The binder covers a surface of its target, a NUDIX hydrolase from Verrucomicrobiota, that is made mostly of loops, with contributions from strands and a helix. One part is basic, rich in arginine and lysine. Another is a loop where two glutamates flank a histidine and a proline, and a short leucine-glycine-valine stretch offers nonpolar surface.

Target sequence: MSSEDPIRYKANVAAILRNARGRILVCERLGVDGAWQFPQGGIDDGETPEQALVREVWEEIGVSARDFKIIEKRGPYRYLYGNGRIKRGWHGKEQSYFLCDYTGLDAEIHVDTEHPEFQAFRWIAPVDFRLSWLPEMKRAVYRAVLADFFRIKI

The starting design is a helical minibinder of 88 residues: MAKEIVREFIESLLEMARNNGLDDIDEVRNFYRDYMKRFKKHSKHGHHKREERIMKRAYGFALRYIDGEFDANELISILEELLEILRQ

Computed backbone of the complex, before any changes:
């Protein structure tokens, strides 16, 4: 692959759900104990980022659009796949992060969905987020996201 | 049987990985859904939790591969290990 090929980032959205106590929702990836992250997913052809967010939150954690409100959108945040990997012509991801206030019941959140991507969820204080939960390729993005949304330096 | 369904699932993922056929997340998600439905029909209440966990692990690693976390050879090695664990 020539070094002159354009870098291509696949468009993606991520949800930071915040409850009334100021805690944020993190989800443990299916099959990987200790791999906590925010729900996220690709933007399909013809979707706005907001439409993709609503769809991905429903698909991954069963949360209805009626139960959260988008407060703030930041991005894009970009990362390359590790070791120079290219996947389906994409060199990495370009993510828009959405801070959302969750107004539903905790009992209505579930990860046992039709196409599960997570095996558990937790509410944490933002200061308790640990970058070591993530693959190396995602850590710079999450560091920036935590600083931008919560003024947390990690 | 429930164990054989899990073996078929993992062997199919292996075949796809070896042939560069694991690149469509929706196809893999639908594949998992169909196999899990078959698994649930053939598993008696409260039985086969170990096999279910192995199938979920294989699916999770396939999702991580699609997400760009490692290459096909790494996925193949992981799936072969899961088949060995399933046999035990």
């Amino acid at each position: 692959m020539s070094s002159e090929d354009p870098i291509r980032y696949k468009a993606n959205v991520a949800a930071i759900l915040r409850n009334a106590r100021g805690r944020i929702l993190v989800c443990e990836r299916l099959g990987v104990d200790g791999a906590w992250q925010f729900p996220q997913g690709g933007i399909d052809d013809g979707e706005t980022p907001e439409q993709a967010l609503v769809r991905e939150v429903w698909e991954e954690i069963g949360v209805s659009a009626r139960d959260f409100k988008i407060i703030e959108k930041r991005g894009p945040y970009r990362y390359l796949y590790g070791n120079g990997r290219i996947k389906r012509g994409w060199h990495g991801k370009e993510q828009s992060y959405f801070l959302c206030d969750y107004t539903g019941l905790d009992a209505e959140i579930h990860v046992d969905t039709e196409h599960p991507e997570f095996q558990a969820f937790r509410w944490i204080a933002p200061v308790d987020f640990r970058l070591s939960w993530l693959p190396e390729m995602k850590r710079a993005v999450y560091r920036a996201v935590l600083a931008d949304f919560f003024r947390i330096k990690i | 049987m429930a164990k054989e369904i899990v073996r078929e699932f993992i062997e199919s993922l292996l075949e796809m990985a070896r042939n560069n056929g694991l690149d469509d997340i929706d196809e893999v998600r639908n594949f998992y859904r169909d196999y899990m439905k078959r698994f649930k029909k053939h598993s008696k209440h409260g039985h086969h939790k170990r096999e279910e966990r192995i199938m979920k692990r294989a699916y999770g690693f396939a999702l991580r591969y699609i997400d760009g976390e490692f290459d096909a050879n790494e996925l193949i090695s992981i799936l072969e290990e899961l088949l060995e664990i399933l046999r035990q």

All complexes described here are computed models, and every binding outcome is a prediction drawn from them, not a measurement. Each trial edits the baseline, the best design so far, and is compared with it.

## Trial 1: R29L

With R29L in helix 2, the modelled interface is essentially unchanged. The binder's Arg29 lies against target His115 and forms a salt bridge with target Glu117. Leucine keeps the histidine contact and gives up the charge pair, which suggests that this salt bridge is dispensable when a compact nonpolar side chain takes over. The starting design remains the baseline.

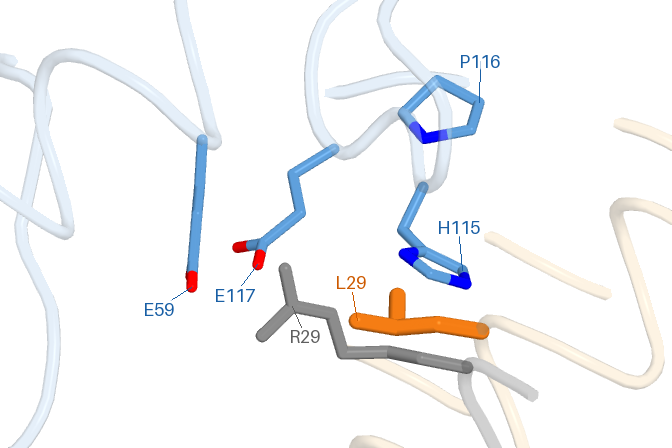
R29L beside target Glu59, His115, Pro116 and Glu117, with the old side chain in gray, the new one in orange and target residues in blue. Here and below, any dashes link polar atoms that lie close in one sampled model; a bond that most other predictions lack is treated as absent in the text.

## Trial 2: Y32D/R33K

The modelled interface deteriorates under Y32D/R33K, and the pair is dropped. Binder Tyr32 rests on target Pro116, whereas aspartate finds no lasting partner. Lys33 preserves the arginine's salt bridge to target Glu114 and its contact with His115. Elsewhere, binder Asn30 loses its hydrogen bond to target His115, and binder Lys56 leaves target Leu30. Aromatic rings sit well on proline, so losing the tyrosine is a plausible cause, though neither edit is isolated.

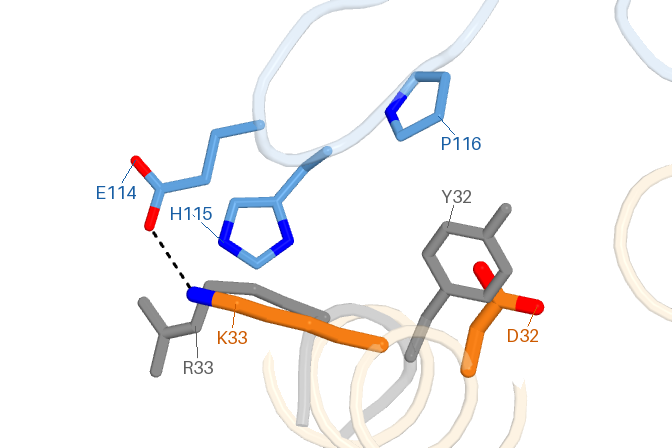
Y32D/R33K with target Glu114, His115 and Pro116.

## Trial 3: D23Q/Y32M

D23Q/Y32M makes the modelled interface deteriorate. Binder Gln23 still touches target Arg88 but lacks the backbone hydrogen bond that Asp23 makes to it. Met32 does not maintain the tyrosine's contact with target Pro116, so a flexible hydrophobic chain may be a poor substitute for the ring. Hydrogen bonds from binder Asn30 to target His115 and from binder Gly68 to target Arg85 also disappear. The baseline stands.

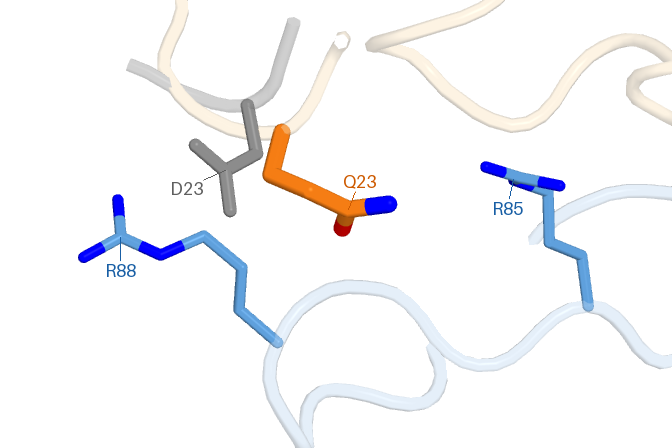
D23Q near target Arg85 and Arg88.

## Trial 4: F70I

With F70I, the modelled interface improves, and the edit enters the baseline. In the binder loop after helix 3, Phe70 only grazes target Arg85 and Lys87, and isoleucine grazes just Arg85. Some contacts elsewhere are lost, including the salt bridge from binder Asp67 to target Arg29, so the contacts do not explain the gain. A smaller, branched side chain may suit the binder's own loop better.

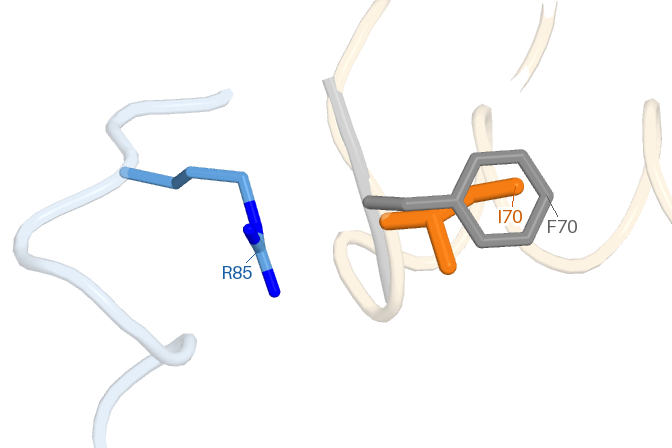
F70I next to target Arg85.

## Trial 5: I25K/G60P

The modelled interface deteriorates sharply with I25K/G60P. In the baseline, binder Ile25 brushes target Glu117 and binder Gly60 brushes target Leu30. The edited binder cannot be placed reliably on the target, leaving no new contacts to interpret. Proline lacks the amide hydrogen that a helix needs and could distort helix 3, while lysine could disturb hydrophobic packing around helix 2. Neither edit is kept.

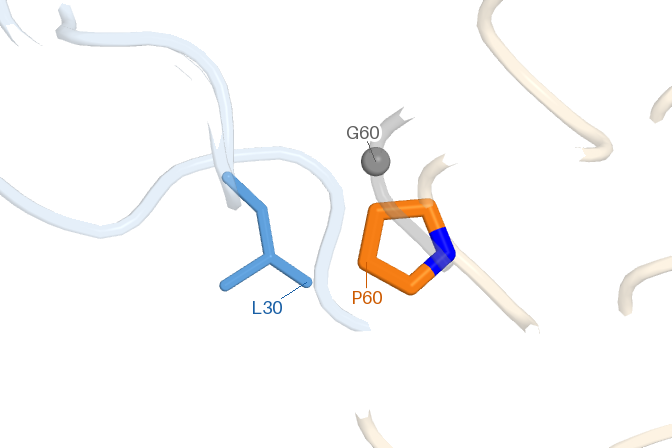
G60P beside target Leu30.

## Trial 6: D71G/E74Q

D71G/E74Q brings a large deterioration in the modelled interface and is discarded. Binder Glu74, in helix 4, forms a salt bridge with target Arg85, which neutral glutamine only skims. Binder position 71 has marginal contact with that arginine both before and after. Removing two negative charges beside a basic surface may be costly, and glycine may also loosen the loop, but the trial cannot separate these effects.

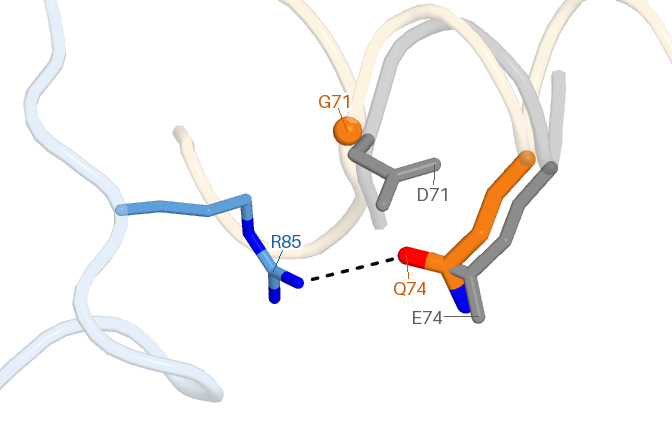
D71G/E74Q with target Arg85.

## Trial 7: G68I/I70E

After G68I/I70E, the modelled interface deteriorates severely. Binder Gly68 makes a backbone hydrogen bond to target Arg85; isoleucine instead presses against target Tyr81, Arg85 and Lys87. Binder Glu70, like Ile70, hardly reaches Arg85. That arginine also loses its backbone hydrogen bond with binder Glu69 and its salt bridge with binder Glu74. Bulk in place of glycine may reshape the loop at a cost that new links to target Lys87 and Arg88 cannot repay, although Glu70 may contribute too. The baseline is retained.

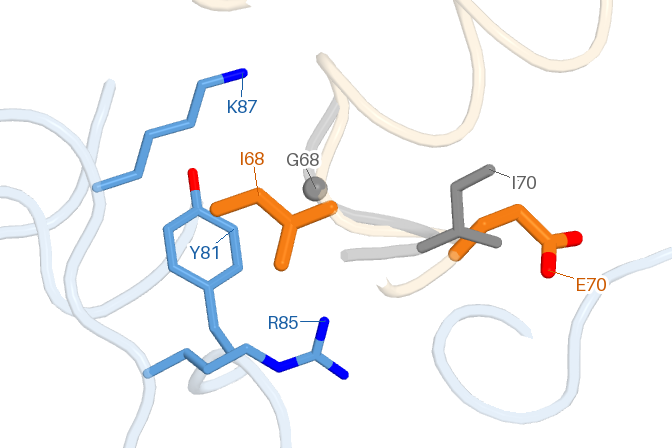
G68I/I70E among target Tyr81, Arg85 and Lys87.

## Trial 8: R29Y

R29Y causes the modelled interface to deteriorate, so arginine stays. The tyrosine lies against target His115 and Glu117, replacing the salt bridge to Glu117 with a hydrogen bond. Binder Tyr59 gains a hydrogen bond to the backbone of target Pro116, while binder Arg33 stops packing against His115. Since leucine is tolerated in trial 1, lost charge alone is an unlikely explanation; the large ring may crowd its neighbours.

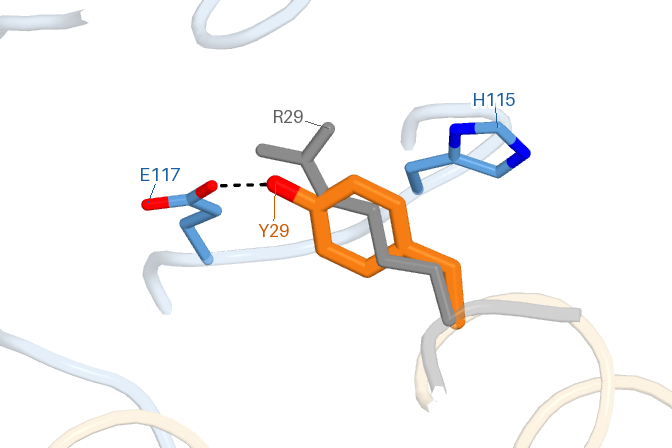
R29Y alongside target His115 and Glu117.

## Trial 9: R29K/R64M

The modelled interface improves with R29K/R64M, and both edits join F70I in the baseline. Binder Lys29 retains the contact with target His115 and the salt bridge to Glu117, and now also packs against that glutamate. In helix 3, binder Arg64 sits close to target Arg29, positive against positive. Methionine removes this pairing while still touching target Val32. Binder Asn30 and Arg33 also gain hydrogen bonds to His115. Relief of repulsion and a better fit around the histidine could each contribute.

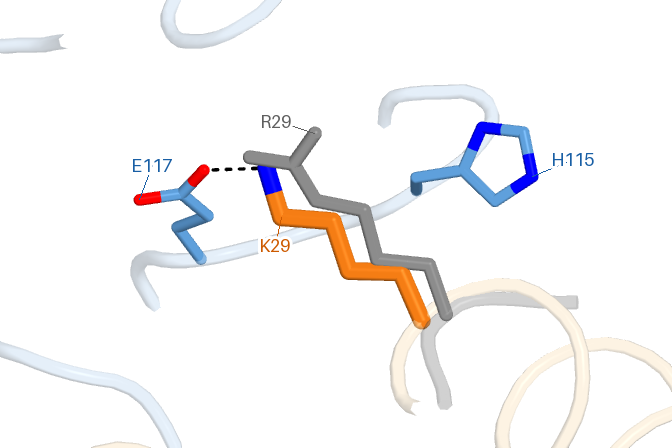
R29K with target His115 and Glu117.

## Trial 10: D23A/D67E

D23A/D67E leaves the modelled interface about level and is not adopted. Binder Asp23 has only glancing contact with target Lys87 and Arg88 in this baseline, while alanine makes a backbone hydrogen bond to Arg88. Binder Asp67 forms salt bridges with target Lys93 and Lys138; the longer glutamate keeps only Lys93. A small gain and a small loss may cancel, or neither may matter much.

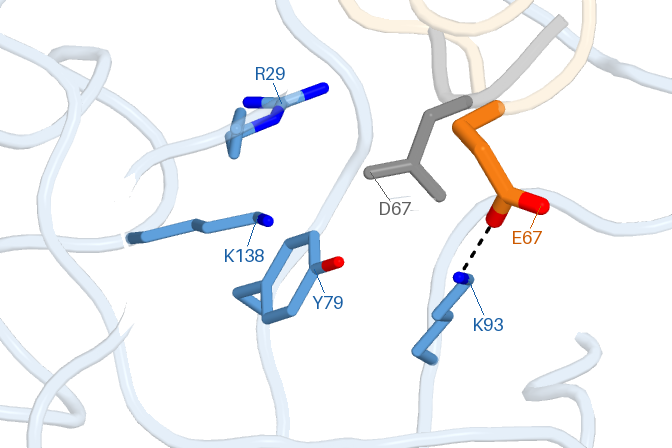
D67E amid target Arg29, Tyr79, Lys93 and Lys138.

## Trial 11: Y32K/R33N

With Y32K/R33N, the modelled interface deteriorates greatly. Binder Tyr32 covers target Leu30 and Pro116, whereas lysine scarcely reaches the proline. Binder Asn33 keeps a hydrogen bond to target His115 but loses the arginine's packing and its salt bridge to target Glu114. The hydrogen bond from binder Asn30 to His115 goes as well. Helix 2 appears to lose nonpolar and electrostatic support together, and the pair is set aside.

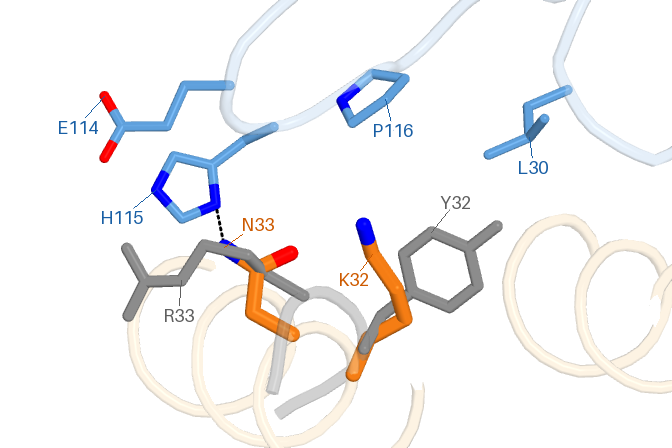
Y32K/R33N facing target Leu30, Glu114, His115 and Pro116.

## Trial 12: D24N/E74K

The modelled interface holds steady under D24N/E74K, and the baseline stays as it is. Neither binder position has a persistent target contact before or after; the earlier salt bridge from Glu74 to target Arg85 is absent in this baseline. Binder Glu69 gains packing against target Lys138, and binder Asp71 against Arg85. Tolerance of this charge reversal suggests that an acid at position 74 is not essential here.

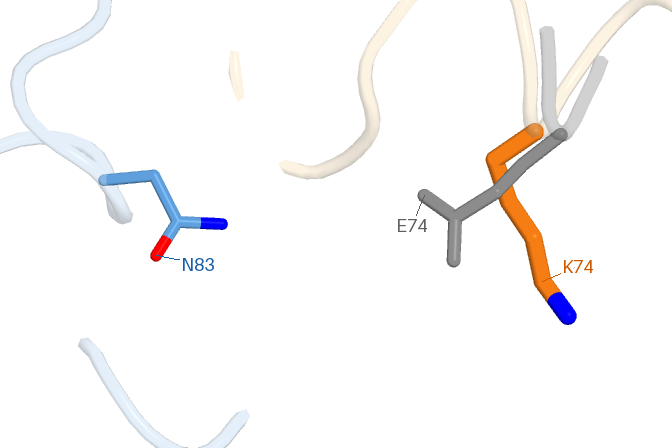
E74K near target Asn83.

## Trial 13: K56F/E69N

K56F/E69N produces a steep deterioration in the modelled interface. In the baseline, binder Lys56 leans on target Leu30, while binder Glu69 forms salt bridges with target Arg29 and Lys138 and lies against Pro135 and Met137. The variant has no dependable docked arrangement. Losing an acid between two basic residues is a likely cause, but the rigid phenylalanine at position 56 could also interfere. Both edits are dropped.

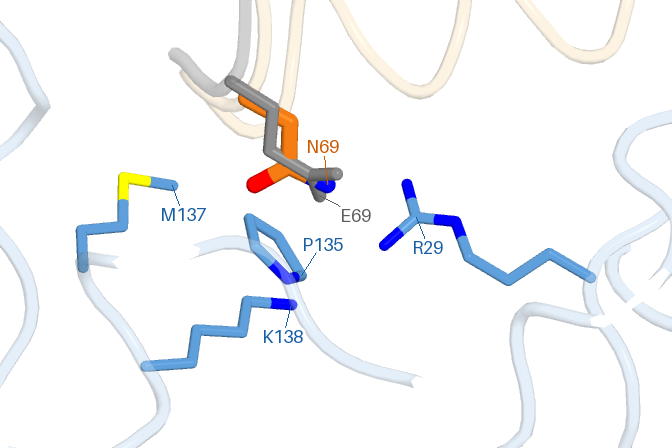
E69N with target Arg29, Pro135, Met137 and Lys138.

## Trial 14: Y65K/E74K

Under Y65K/E74K, the modelled interface deteriorates strongly, and neither edit is kept. Binder Tyr65 lightly touches target Lys87. Its replacement makes a backbone hydrogen bond to Lys87, as binder Ile66 now does, but also brings a positive charge close to that lysine. Binder position 74 still has no stable partner. Because E74K is tolerated in trial 12, suspicion falls on Y65K, through repulsion or loss of the ring, though the two added lysines may act together.

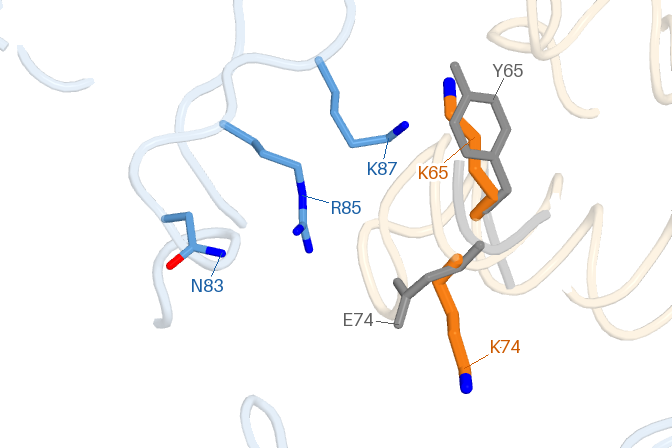
Y65K/E74K near target Asn83, Arg85 and Lys87.

## Trial 15: E69F/E74K

The modelled interface deteriorates heavily with E69F/E74K. Binder Phe69 spreads over target Arg29, Tyr79, Pro135, Met137 and Lys138, but cannot form the glutamate's salt bridges to Arg29 and Lys138. Binder Lys74 again stays unengaged. Read alongside trials 12 and 13, this suggests that the site favors negative charge over broader packing, even with binder Asp67 now pairing with target Arg29. The baseline carries on unedited.

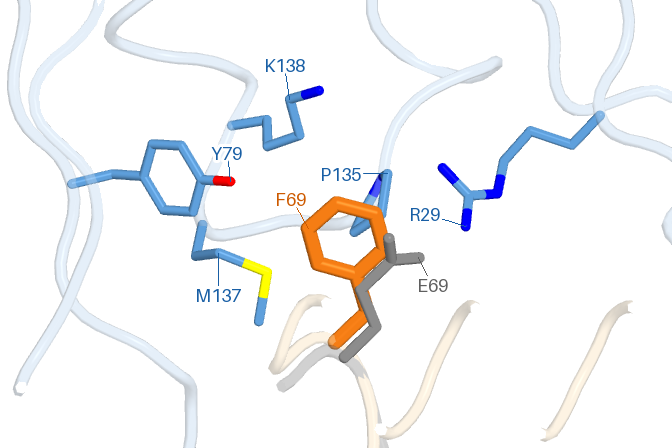
E69F among target Arg29, Tyr79, Pro135, Met137 and Lys138.

## Trial 16: D26M/F61Y

After D26M/F61Y, the modelled interface improves, and both edits are carried forward. Binder Asp26 has no lasting target contact, whereas methionine reaches target His115. Binder Phe61 only skims target Gly31, while tyrosine settles against Val32. Binder Asp71 also gains packing on target Arg85. Both edits add contact at little-used positions, and D26M removes an acid from a helix facing the target's acidic loop; either or both may account for the gain.

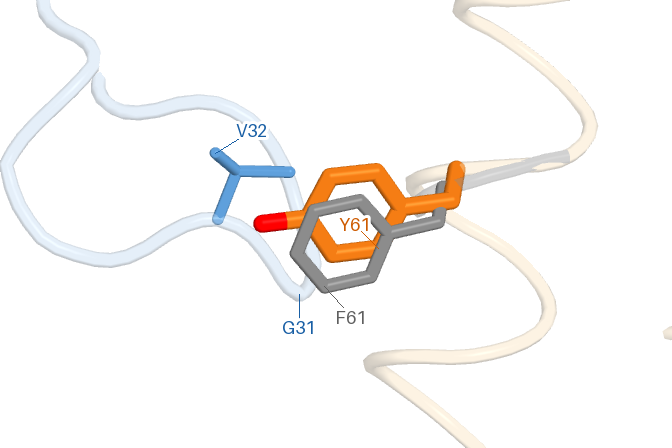
F61Y beside target Gly31 and Val32.

## Trial 17: L22E/Y32D

L22E/Y32D makes the modelled interface deteriorate and is not retained. Binder Leu22 brushes target Lys87 and binder Tyr32 rests on target Leu30 and Pro116, but neither new acid holds a target contact. Binder Asn30 and Arg33 lose their hydrogen bonds to target His115, and binder Tyr59 loses its bond to the Pro116 backbone. As in trial 2, the Tyr32 ring seems to help position its neighbours.

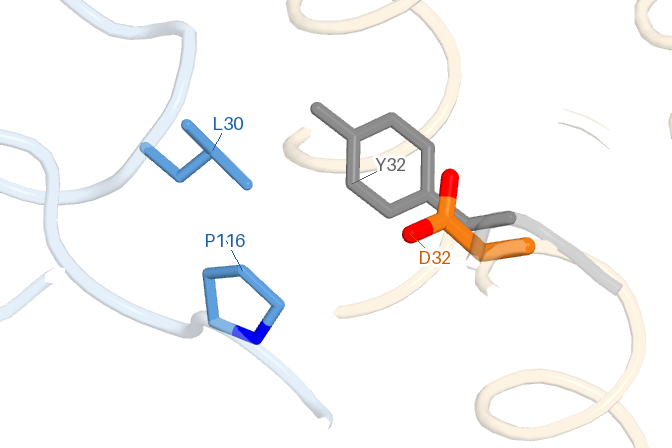
Y32D with target Leu30 and Pro116.

## The resulting design

The best design is the baseline from trial 16, carrying D26M/R29K/F61Y/R64M/F70I. Its modelled interface is greatly improved over the start and is predicted with confidence.

Final sequence: MAKEIVREFIESLLEMARNNGLDDIMEVKNFYRDYMKRFKKHSKHGHHKREERIMKRAYGYALMYIDGEIDANELISILEELLEILRQ

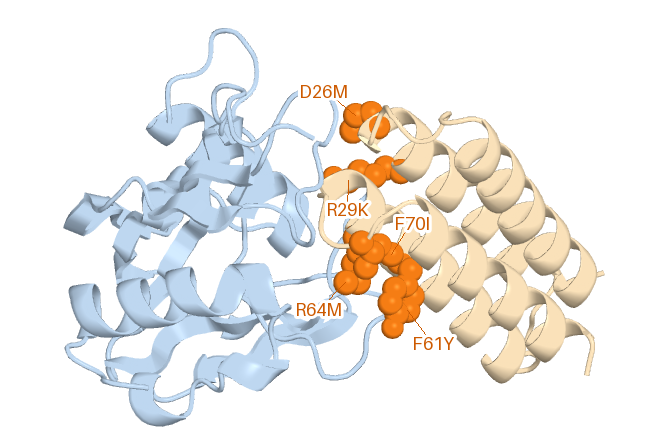
The whole final complex, with the target in pale blue, the binder in pale orange and side chains that differ from the start as orange spheres.

## What this target wants

Along the target loop from Glu114 to Glu117, the predictions favor a binder helix that pairs Lys29 and Arg33 with the glutamates and surrounds His115 with help from Met26 and Asn30. Binder position 29 tolerates leucine but fares worse with tyrosine. An aromatic ring appears preferred at position 32, over target Leu30 and Pro116: every variant replacing it deteriorates, although each carries a second edit.

Against target Leu30 to Val32, the favored design uses uncharged packing from binder Tyr59, Tyr61 and Met64, supported by Lys56 and Arg57. On the basic surface, the predictions favor acids, most clearly binder Glu69 between target Arg29 and Lys138, with aspartate or glutamate at position 67 for target Lys93. They also favor keeping binder Gly68 and Asp71 near target Arg85, and isoleucine over phenylalanine at position 70.

The models, mostly through paired edits, argue against positive charge at binder positions 64 and 65, proline within helix 3, bulk at position 68, and trading the charge of Glu69 for extra nonpolar contact.